# Mutating a minibinder against a MazG-like protein

The target was a MazG-like family protein from Streptomycetaceae.

Target sequence: MTTPQTGTPLLFETIRKIKAKLDGLTPLERDLEVVMRIGKIGEEAGEVHEALTLALGQNPRKGKDPEGWTKVENELCDVVFTALVALETVSEDAEAKLAERLAYVSDRTLNLT

Starting minibinder: SPNEPISVEDLLAFLRSHPGVLTPEEHRNVEAALEAMAGKNFAEFWRVVSASSAETLRAIRRLALELAQDRRRKAQ

The two are predicted to dock like this:
């Protein structure tokens, strides 16, 4: 799989900058930071679920939110970004790891019969 | 030093000497989670965090920020 020069490398450069900023604000010891950043993925996933509930109009007190699906999209992005910060924390090369895993999943999934 | 990594023991000491930084419930949950981490009992850490609907993770981060800011003020 070919990675575009302006796409995936910019994403991982930005994620590394975000991680560096967070490291500076609260420079936690590694094991604690790892569990904190992995734990945050669960928190963000819960926010996706809540956003979905509002988008489907399942909260009668709030009514239908006309921006509900935009909130779902934003929270999904937050899950992705949070997971990438965690991957940067545990991995020597997060971009390479993601690419390797994508190829594995792609081969497995696209060869299902 | 304000740039040294904040350890689990640093957070526990700060929490115990600053009882007003967190609510009483947050204090109990954060202390239990940090004690689990100090003992390398990751399963217990996850049980405490999961039982609090992730509020304990937010409180740990808030405690860490307070400690980091305290170190910076004292370094000036």
């Amino acid at each position: 799989m070919t990675t575009p020069q302006t796409g995936t490398p910019l994403l991982f450069e930005t994620i590394r900058k975000i991680k560096a900023k967070l490291d500076g604000l609260t420079p936690l010891e590694r094991d604690l930071e790892v569990v904190m950043r992995i734990g945050k993925i669960g928190e963000e996933a819960g926010e996706v679920h809540e956003a979905l509930t509002l988008a489907l109009g399942q909260n009668p007190r709030k009514g239908k939110d006309p921006e509900g699906w935009t909130k779902v999209e934003n929270e999904l992005c937050d899950v992705v970004f949070t997971a990438l910060v965690a991957l940067e924390t545990v991995s020597e090369d997060a971009e390479a790891k993601l690419a390797e895993r994508l190829a594995y999943v792609s081969d497995r999934t696209l060869n299902l019969t | 030093s304000p740039n040294e990594p904040i350890s689990v023991e640093d957070l526990l000491a700060f929490l115990r000497s600053h009882p007003g930084v967190l609510t009483p419930e947050e204090h109990r949950n954060v202390e239990a989670a940090l004690e689990a981490m100090a003992g390398k009992n990751f399963a217990e850490f996850w049980r405490v965090v999961s039982a609090s609907s992730a509020e304990t993770l937010r409180a740990i981060r808030r405690l860490a920020l307070e400690l980091a800011q305290d170190r910076r003020r004292k370094a000036q």

All structures and effects on binding described here were computed, not measured, and reflect how a structure prediction model judged each interface.

## Design 1: V8A and F42L

With V8A and F42L together, the design ranked higher than the starting minibinder. In the binder's first helix, Val8 had packed against target Leu32, which the smaller Ala8 only grazed. In the third helix, Phe42 had lacked a stable partner, whereas Leu42 rested on target Val35. Binder Met37 also gained a contact with target Asp31.

Leucine against valine is a favorable hydrophobic pairing and may have helped, but neither mutation was tested alone. Both were carried forward in the new running best.

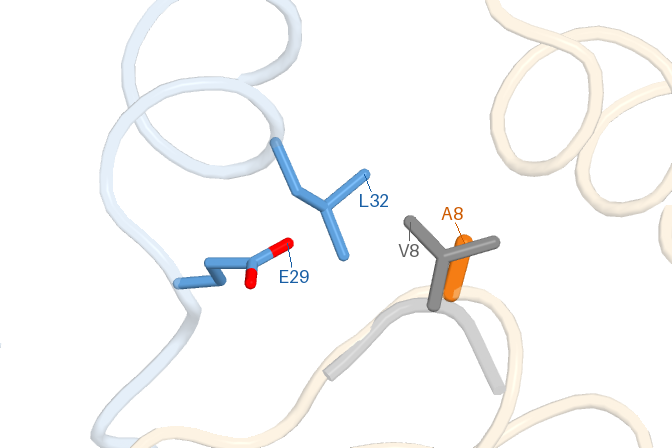
V8A near target Glu29 and Leu32, with the old side chain in gray, the new one in orange and target residues in blue. The close-ups each come from a single predicted structure, whose polar contacts are dashed; some don't hold up in repeat predictions, and the text doesn't count them.

## Design 2: S7T

S7T left the ranking essentially unchanged. Serine and threonine both leaned on target Glu29 from the binder's N-terminal loop, so the extra methyl group found no new partner. Binder Met37 lost its contact with target Asp31 at no evident cost. Ser7 stayed.

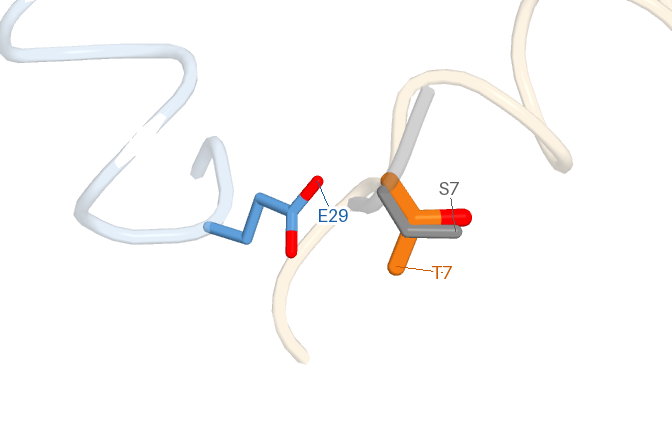
S7T beside target Glu29.

## Design 3: A8M and L65N

The combination of A8M and L65N was expected to be a much weaker binder than the running best. Met8 restored packing against target Leu32. In the binder's fourth helix, Asn65 formed a hydrogen bond to target Thr26, where Leu65 had simply packed.

Elsewhere, binder Pro5 and Trp46 gained contacts with target Leu28 and Ile38, respectively. However, binder Ile6 lost target Pro27, Met37 lost target Asp31, and Arg61 gave up its own hydrogen bond to Thr26. The long methionine may have crowded the interface, or the polar asparagine may have disturbed the fit along the target's loop. The two effects could not be separated, and both mutations were discarded.

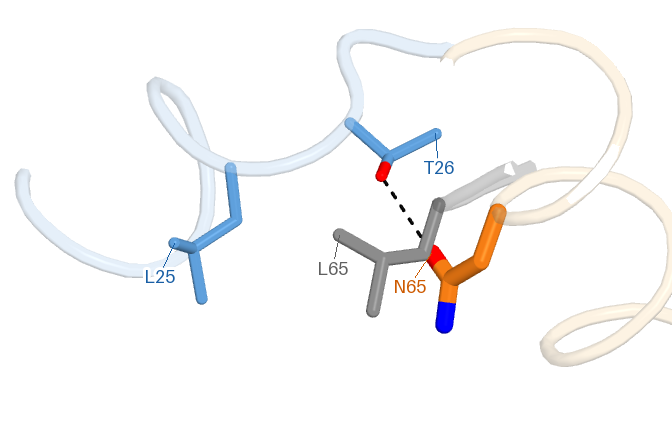
L65N with target Leu25 and Thr26.

## Design 4: F45K

F45K produced a design expected to be a stronger binder than the running best. In the binder's third helix, Phe45 had packed only on target Val35, while Lys45 lay against Asp31, Leu32 and Val35. Its neighbors rearranged too. Binder Leu42 moved from target Val35 to Asp31 and Val34, Trp46 gained target Ile38, and Met37 let go of Asp31 and Val35.

Lysine has a flexible hydrocarbon stem and a positive tip, which plausibly suited a stretch of target helix with hydrophobic residues next to an acidic one. The modelled contact with Asp31 was packing, however, and not a salt bridge. This design became the running best, carrying V8A, F42L and F45K.

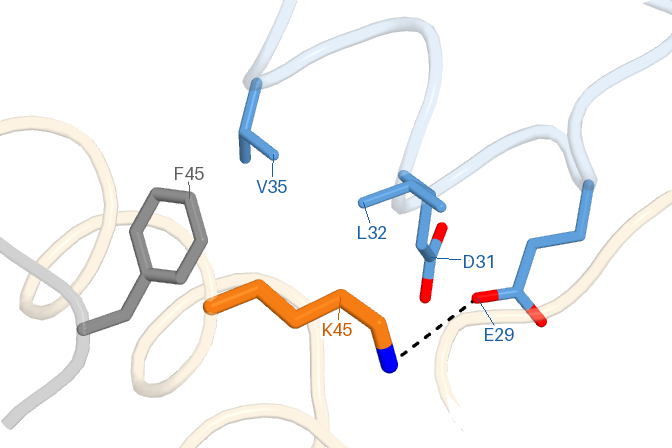
F45K among target Glu29, Asp31, Leu32 and Val35, with the old binder superimposed on the new pose.

## Design 5: L42S

After L42S, the design ranked about level with the running best. Binder Leu42 had packed on target Asp31 and Val34, but the small, polar serine only brushed Asp31 and Val35. Meanwhile, binder Lys45 formed a salt bridge with Asp31. Either that offset the lost packing or the leucine had contributed little. Leu42 was retained.

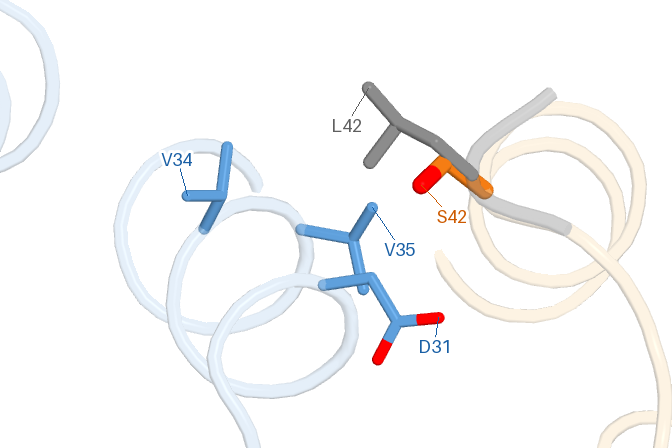
L42S facing target Asp31, Val34 and Val35.

## Design 6: L65I

L65I made no appreciable difference to predicted binding. Like the leucine it replaced, binder Ile65 packed on target Thr26. The two side chains match in size and hydrophobicity, and this contact apparently accepted either branching pattern. The running best kept Leu65.

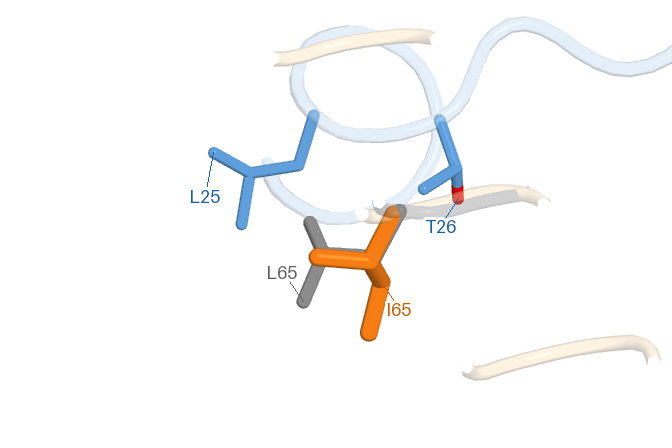
L65I next to target Leu25 and Thr26.

## Design 7: R58H

Introducing R58H neither raised nor lowered the ranking noticeably. From the binder's fourth helix, Arg58 had packed on target Glu43 and formed a salt bridge with it. Histidine kept the packing and supplied a hydrogen bond instead. A full positive charge therefore seemed unnecessary here, though the mutation was not adopted.

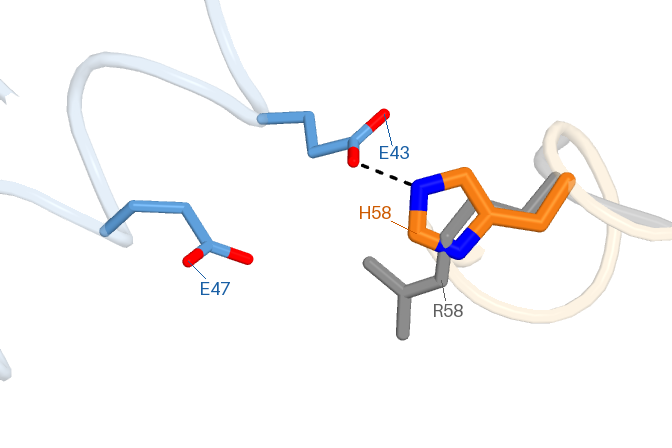
R58H opposite target Glu43 and Glu47.

## Design 8: P5M

The P5M design was expected to bind about as well as the running best. In the binder's N-terminal loop, Pro5 had packed only against target Glu29, whereas the longer methionine covered Pro27 and Leu28 as well. The added hydrophobic contact brought no reward, perhaps because this position lay at a flexible edge of the interface. Pro5 remained.

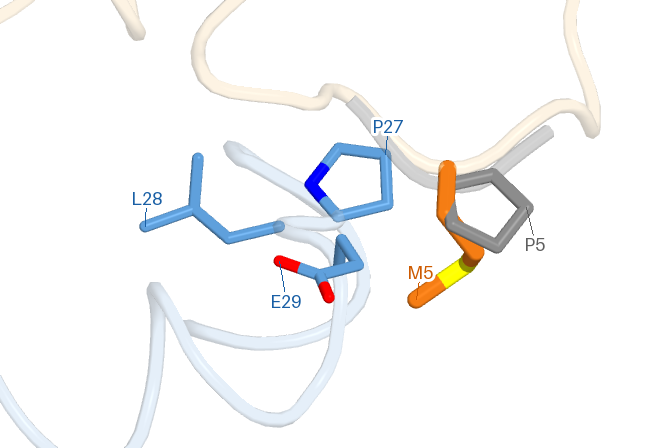
P5M along target Pro27, Leu28 and Glu29.

## Design 9: P5Y and A64S

Pairing P5Y with A64S gave much the same ranking as the running best. Binder Tyr5 extended proline's contact with target Glu29 to Pro27 and Leu28, as methionine had. In the fourth helix, Ser64 packed on target Thr26 just as alanine did, and its hydroxyl added no hydrogen bond to the target. Neither mutation was kept.

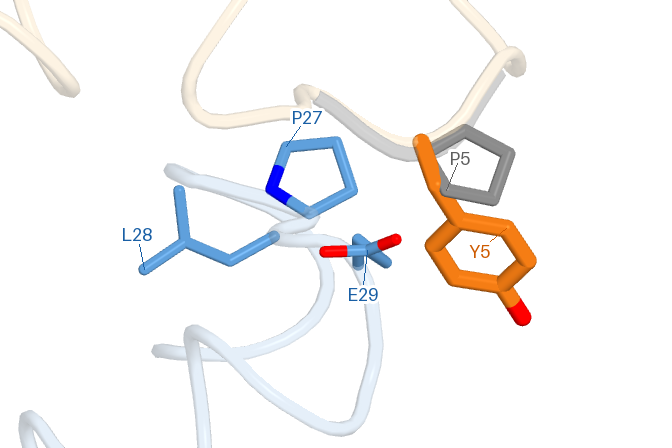
P5Y with target Pro27, Leu28 and Glu29.

## Design 10: P5V

With P5V, predicted binding held steady. Valine, compact and nonpolar like proline, made the same contact with target Glu29. The backbone restraint imposed by proline's ring did not appear to be needed in this binder loop. The running best was unchanged.

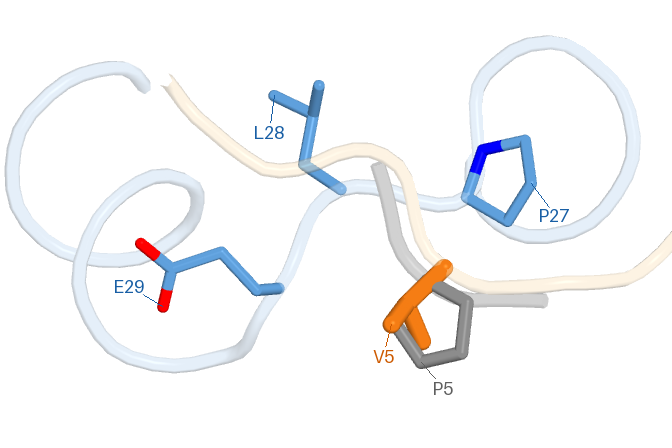
P5V near target Pro27, Leu28 and Glu29.

## Design 11: L57S and R72Q

A design carrying L57S and R72Q ranked alongside the running best. Both mutations removed contacts from the binder's fourth helix. Leu57 had packed on target Met36 and Gly39, while serine scarcely reached Met36. Arg72 had hydrogen-bonded to the backbone of target Gly24 and Leu25, while the shorter glutamine made no lasting contact.

Such losses would normally be expected to weaken binding, and the contacts did not explain why they were tolerated. Both original residues stayed.

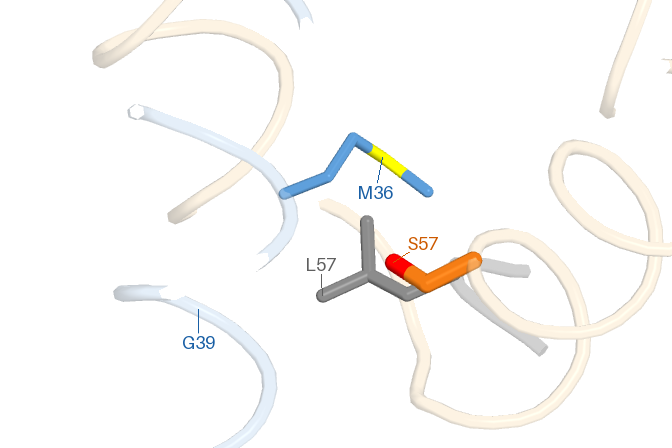
L57S across from target Met36 and Gly39.

## Design 12: A68G

A68G had little effect on the ranking. Ala68, in the binder's fourth helix, had only skimmed target Leu25, Thr26 and Pro27, and glycine kept just a faint contact with Leu25. Binder Arg72 gained packing on Leu25. Glycine tends to destabilize helices, but no penalty showed here. The mutation was set aside.

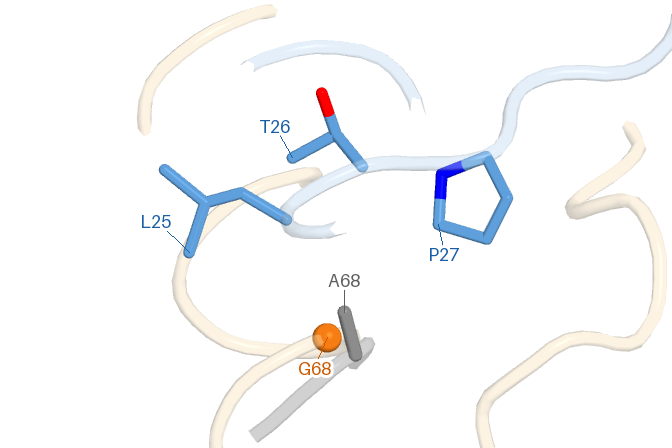
A68G near target Leu25, Thr26 and Pro27.

## Design 13: E4R and R61D

Together, E4R and R61D yielded a design expected to be neither a stronger nor a weaker binder. Position 4, in the binder's loop, only grazed target Pro27 with either charge. In the running best, binder Arg61 formed a salt bridge with target Glu43 but also packed against the like-charged target Lys40. Asp61 lost both contacts and placed a negative charge near Glu43. Binder Lys45 also lost target Leu32.

With opposite target charges nearby, position 61 may have offered mixed benefits to either residue. Neither mutation was carried forward.

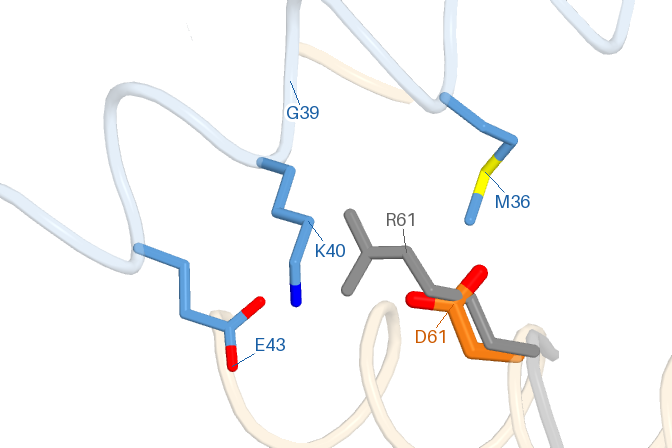
R61D with target Met36, Gly39, Lys40 and Glu43.

## Design 14: L42V and A54S

The ranking hardly moved with L42V and A54S. Binder Val42, shorter than leucine, kept the contact with target Asp31 but no longer packed on Val34. In the binder's fourth helix, Ser54 sat against target Glu43 as alanine had, suggesting that either small side chain fitted. Both mutations were dropped.

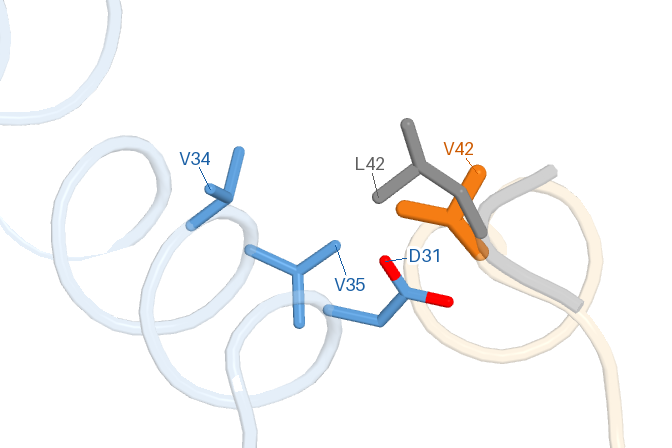
L42V beside target Asp31, Val34 and Val35.

## Design 15: L42V

On its own, L42V also ranked on a par with the running best. Binder Val42 again held target Asp31 and lost Val34, and this time binder Lys45 lost target Leu32. Taken with the serine result, this suggested that leucine's reach to Val34 was dispensable. Leu42 nevertheless remained.

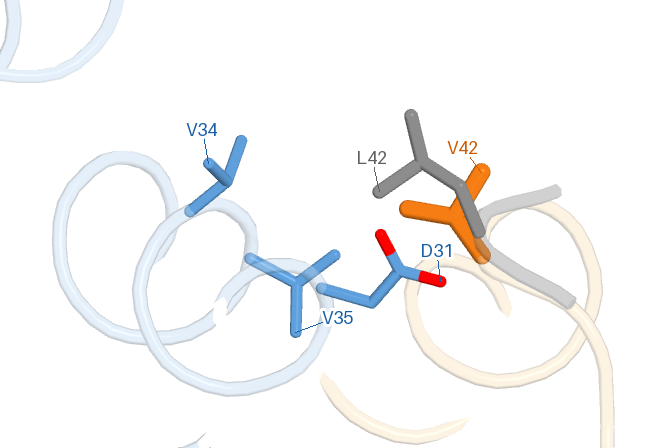
The single mutation L42V with target Asp31, Val34 and Val35.

## Design 16: L57N and R58P

Combining L57N and R58P left predicted binding roughly where it was. Binder Asn57 kept leucine's contact with target Met36 but lost Gly39. Pro58 packed on target Glu43 without arginine's salt bridge. Binder Lys45 and Ala54 also lost target Leu32 and Glu43, respectively.

Proline lacks the backbone hydrogen that a helix uses for bonding, so this tolerance was surprising and not explained by the contacts. The running best stood.

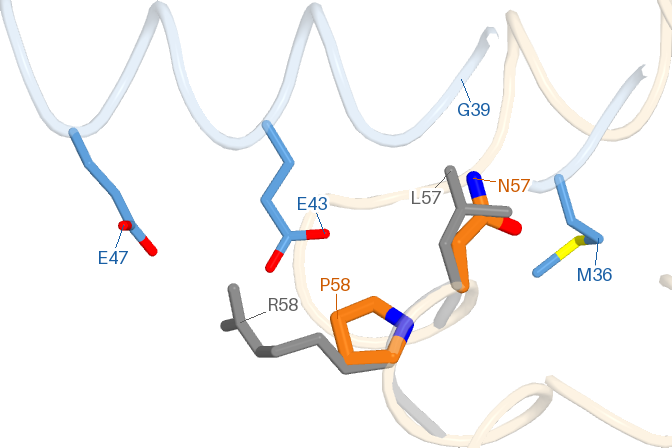
L57N and R58P facing target Met36, Gly39, Glu43 and Glu47.

## Design 17: P5K

P5K brought no real change in rank. Binder Lys5 packed on target Pro27 and Leu28 and gave up proline's contact with Glu29, forming no salt bridge to that acidic residue. Position 5 again appeared indifferent to side-chain chemistry, and proline was kept.

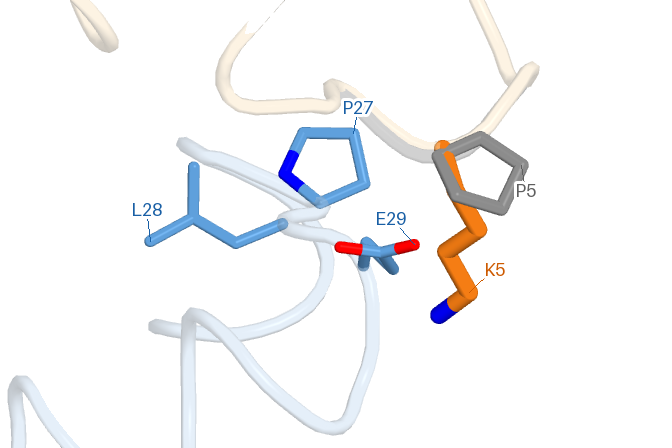
P5K alongside target Pro27, Leu28 and Glu29.

## Design 18: S7K

Predicted binding was similar with S7K. In the running best, binder Ser7 lay in light contact with target Glu29 and Leu32. Lysine packed against Glu29 but formed no salt bridge, so proximity to an acidic residue was apparently not enough to make a positive charge useful. Ser7 was retained.

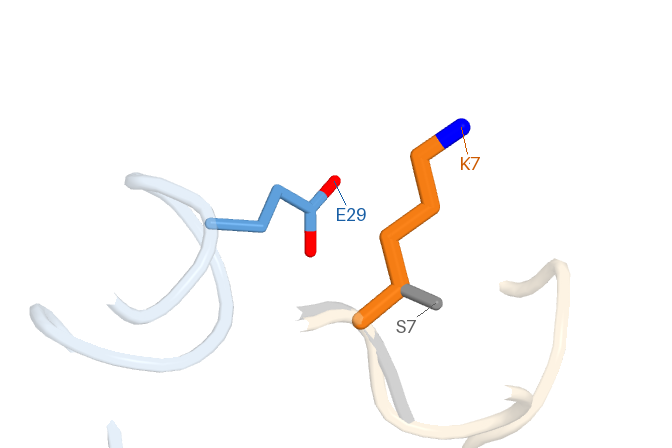
S7K next to target Glu29.

## Design 19: A54S and R58D

A54S with R58D ranked about the same as the running best. Binder Ser54 preserved alanine's packing on target Glu43, while Asp58 replaced arginine's salt bridge with a like charge near that glutamate. Binder Leu57 gained a contact with Glu43, and Lys45 lost target Leu32. As with histidine and proline, the result suggested that the salt bridge from position 58 counted for little. Neither mutation was adopted.

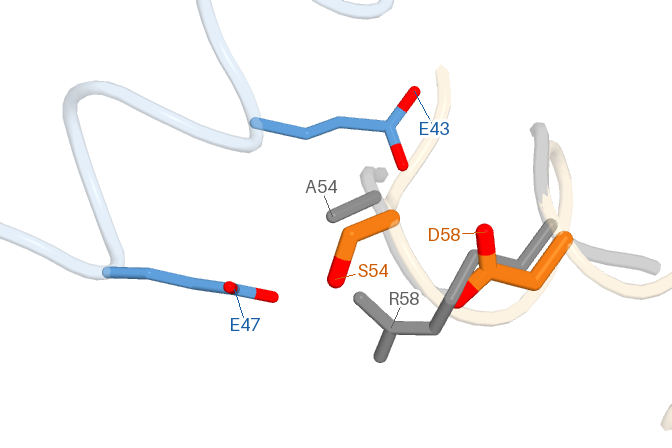
A54S and R58D near target Glu43 and Glu47.

## The overall best

Design 4, carrying V8A, F42L and F45K, was the overall best. It ranked far higher than the starting minibinder, and its interface was predicted with confidence.

Final sequence: SPNEPISAEDLLAFLRSHPGVLTPEEHRNVEAALEAMAGKNLAEKWRVVSASSAETLRAIRRLALELAQDRRRKAQ

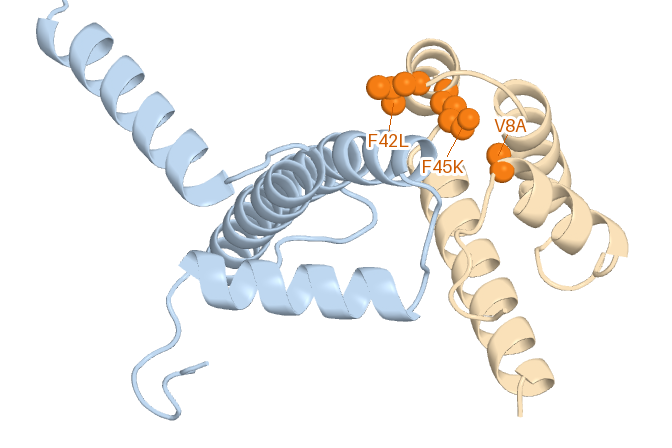
The final complex, with the target in pale blue, the binder in pale orange and side chains that differ from the start as orange spheres.

## What this target wants from a binder

The predictions favored covering the target helix from Asp31 to Gly39. Lysine at binder position 45, spanning target Asp31, Leu32 and Val35, was the only mutation shown to help by itself. Around it, hydrophobic binder residues Met37, Trp46, Val49 and Ile60 covered target Leu32, Val35, Met36, Ile38 and Gly39. Binder Ile6 held the target's loop through packing and backbone hydrogen bonds to Pro27 and Glu29. These five residues were never mutated, so their importance was inferred from contacts alone.

Alanine at binder position 8 and leucine at 42 were favored as a pair, although valine or serine also served at 42 once Lys45 was present. At position 65, either leucine or isoleucine suited target Thr26. The combination to avoid was Met8 with Asn65, and the cautious choice was to keep 8 small and 65 hydrophobic.

The predictions were largely indifferent to the mutations tried at binder positions 4, 5 and 7, and at 54, 57, 58, 61, 64, 68 and 72. They neither rewarded extra packing on the target's loop from position 5 nor depended on any single salt bridge to target Glu43.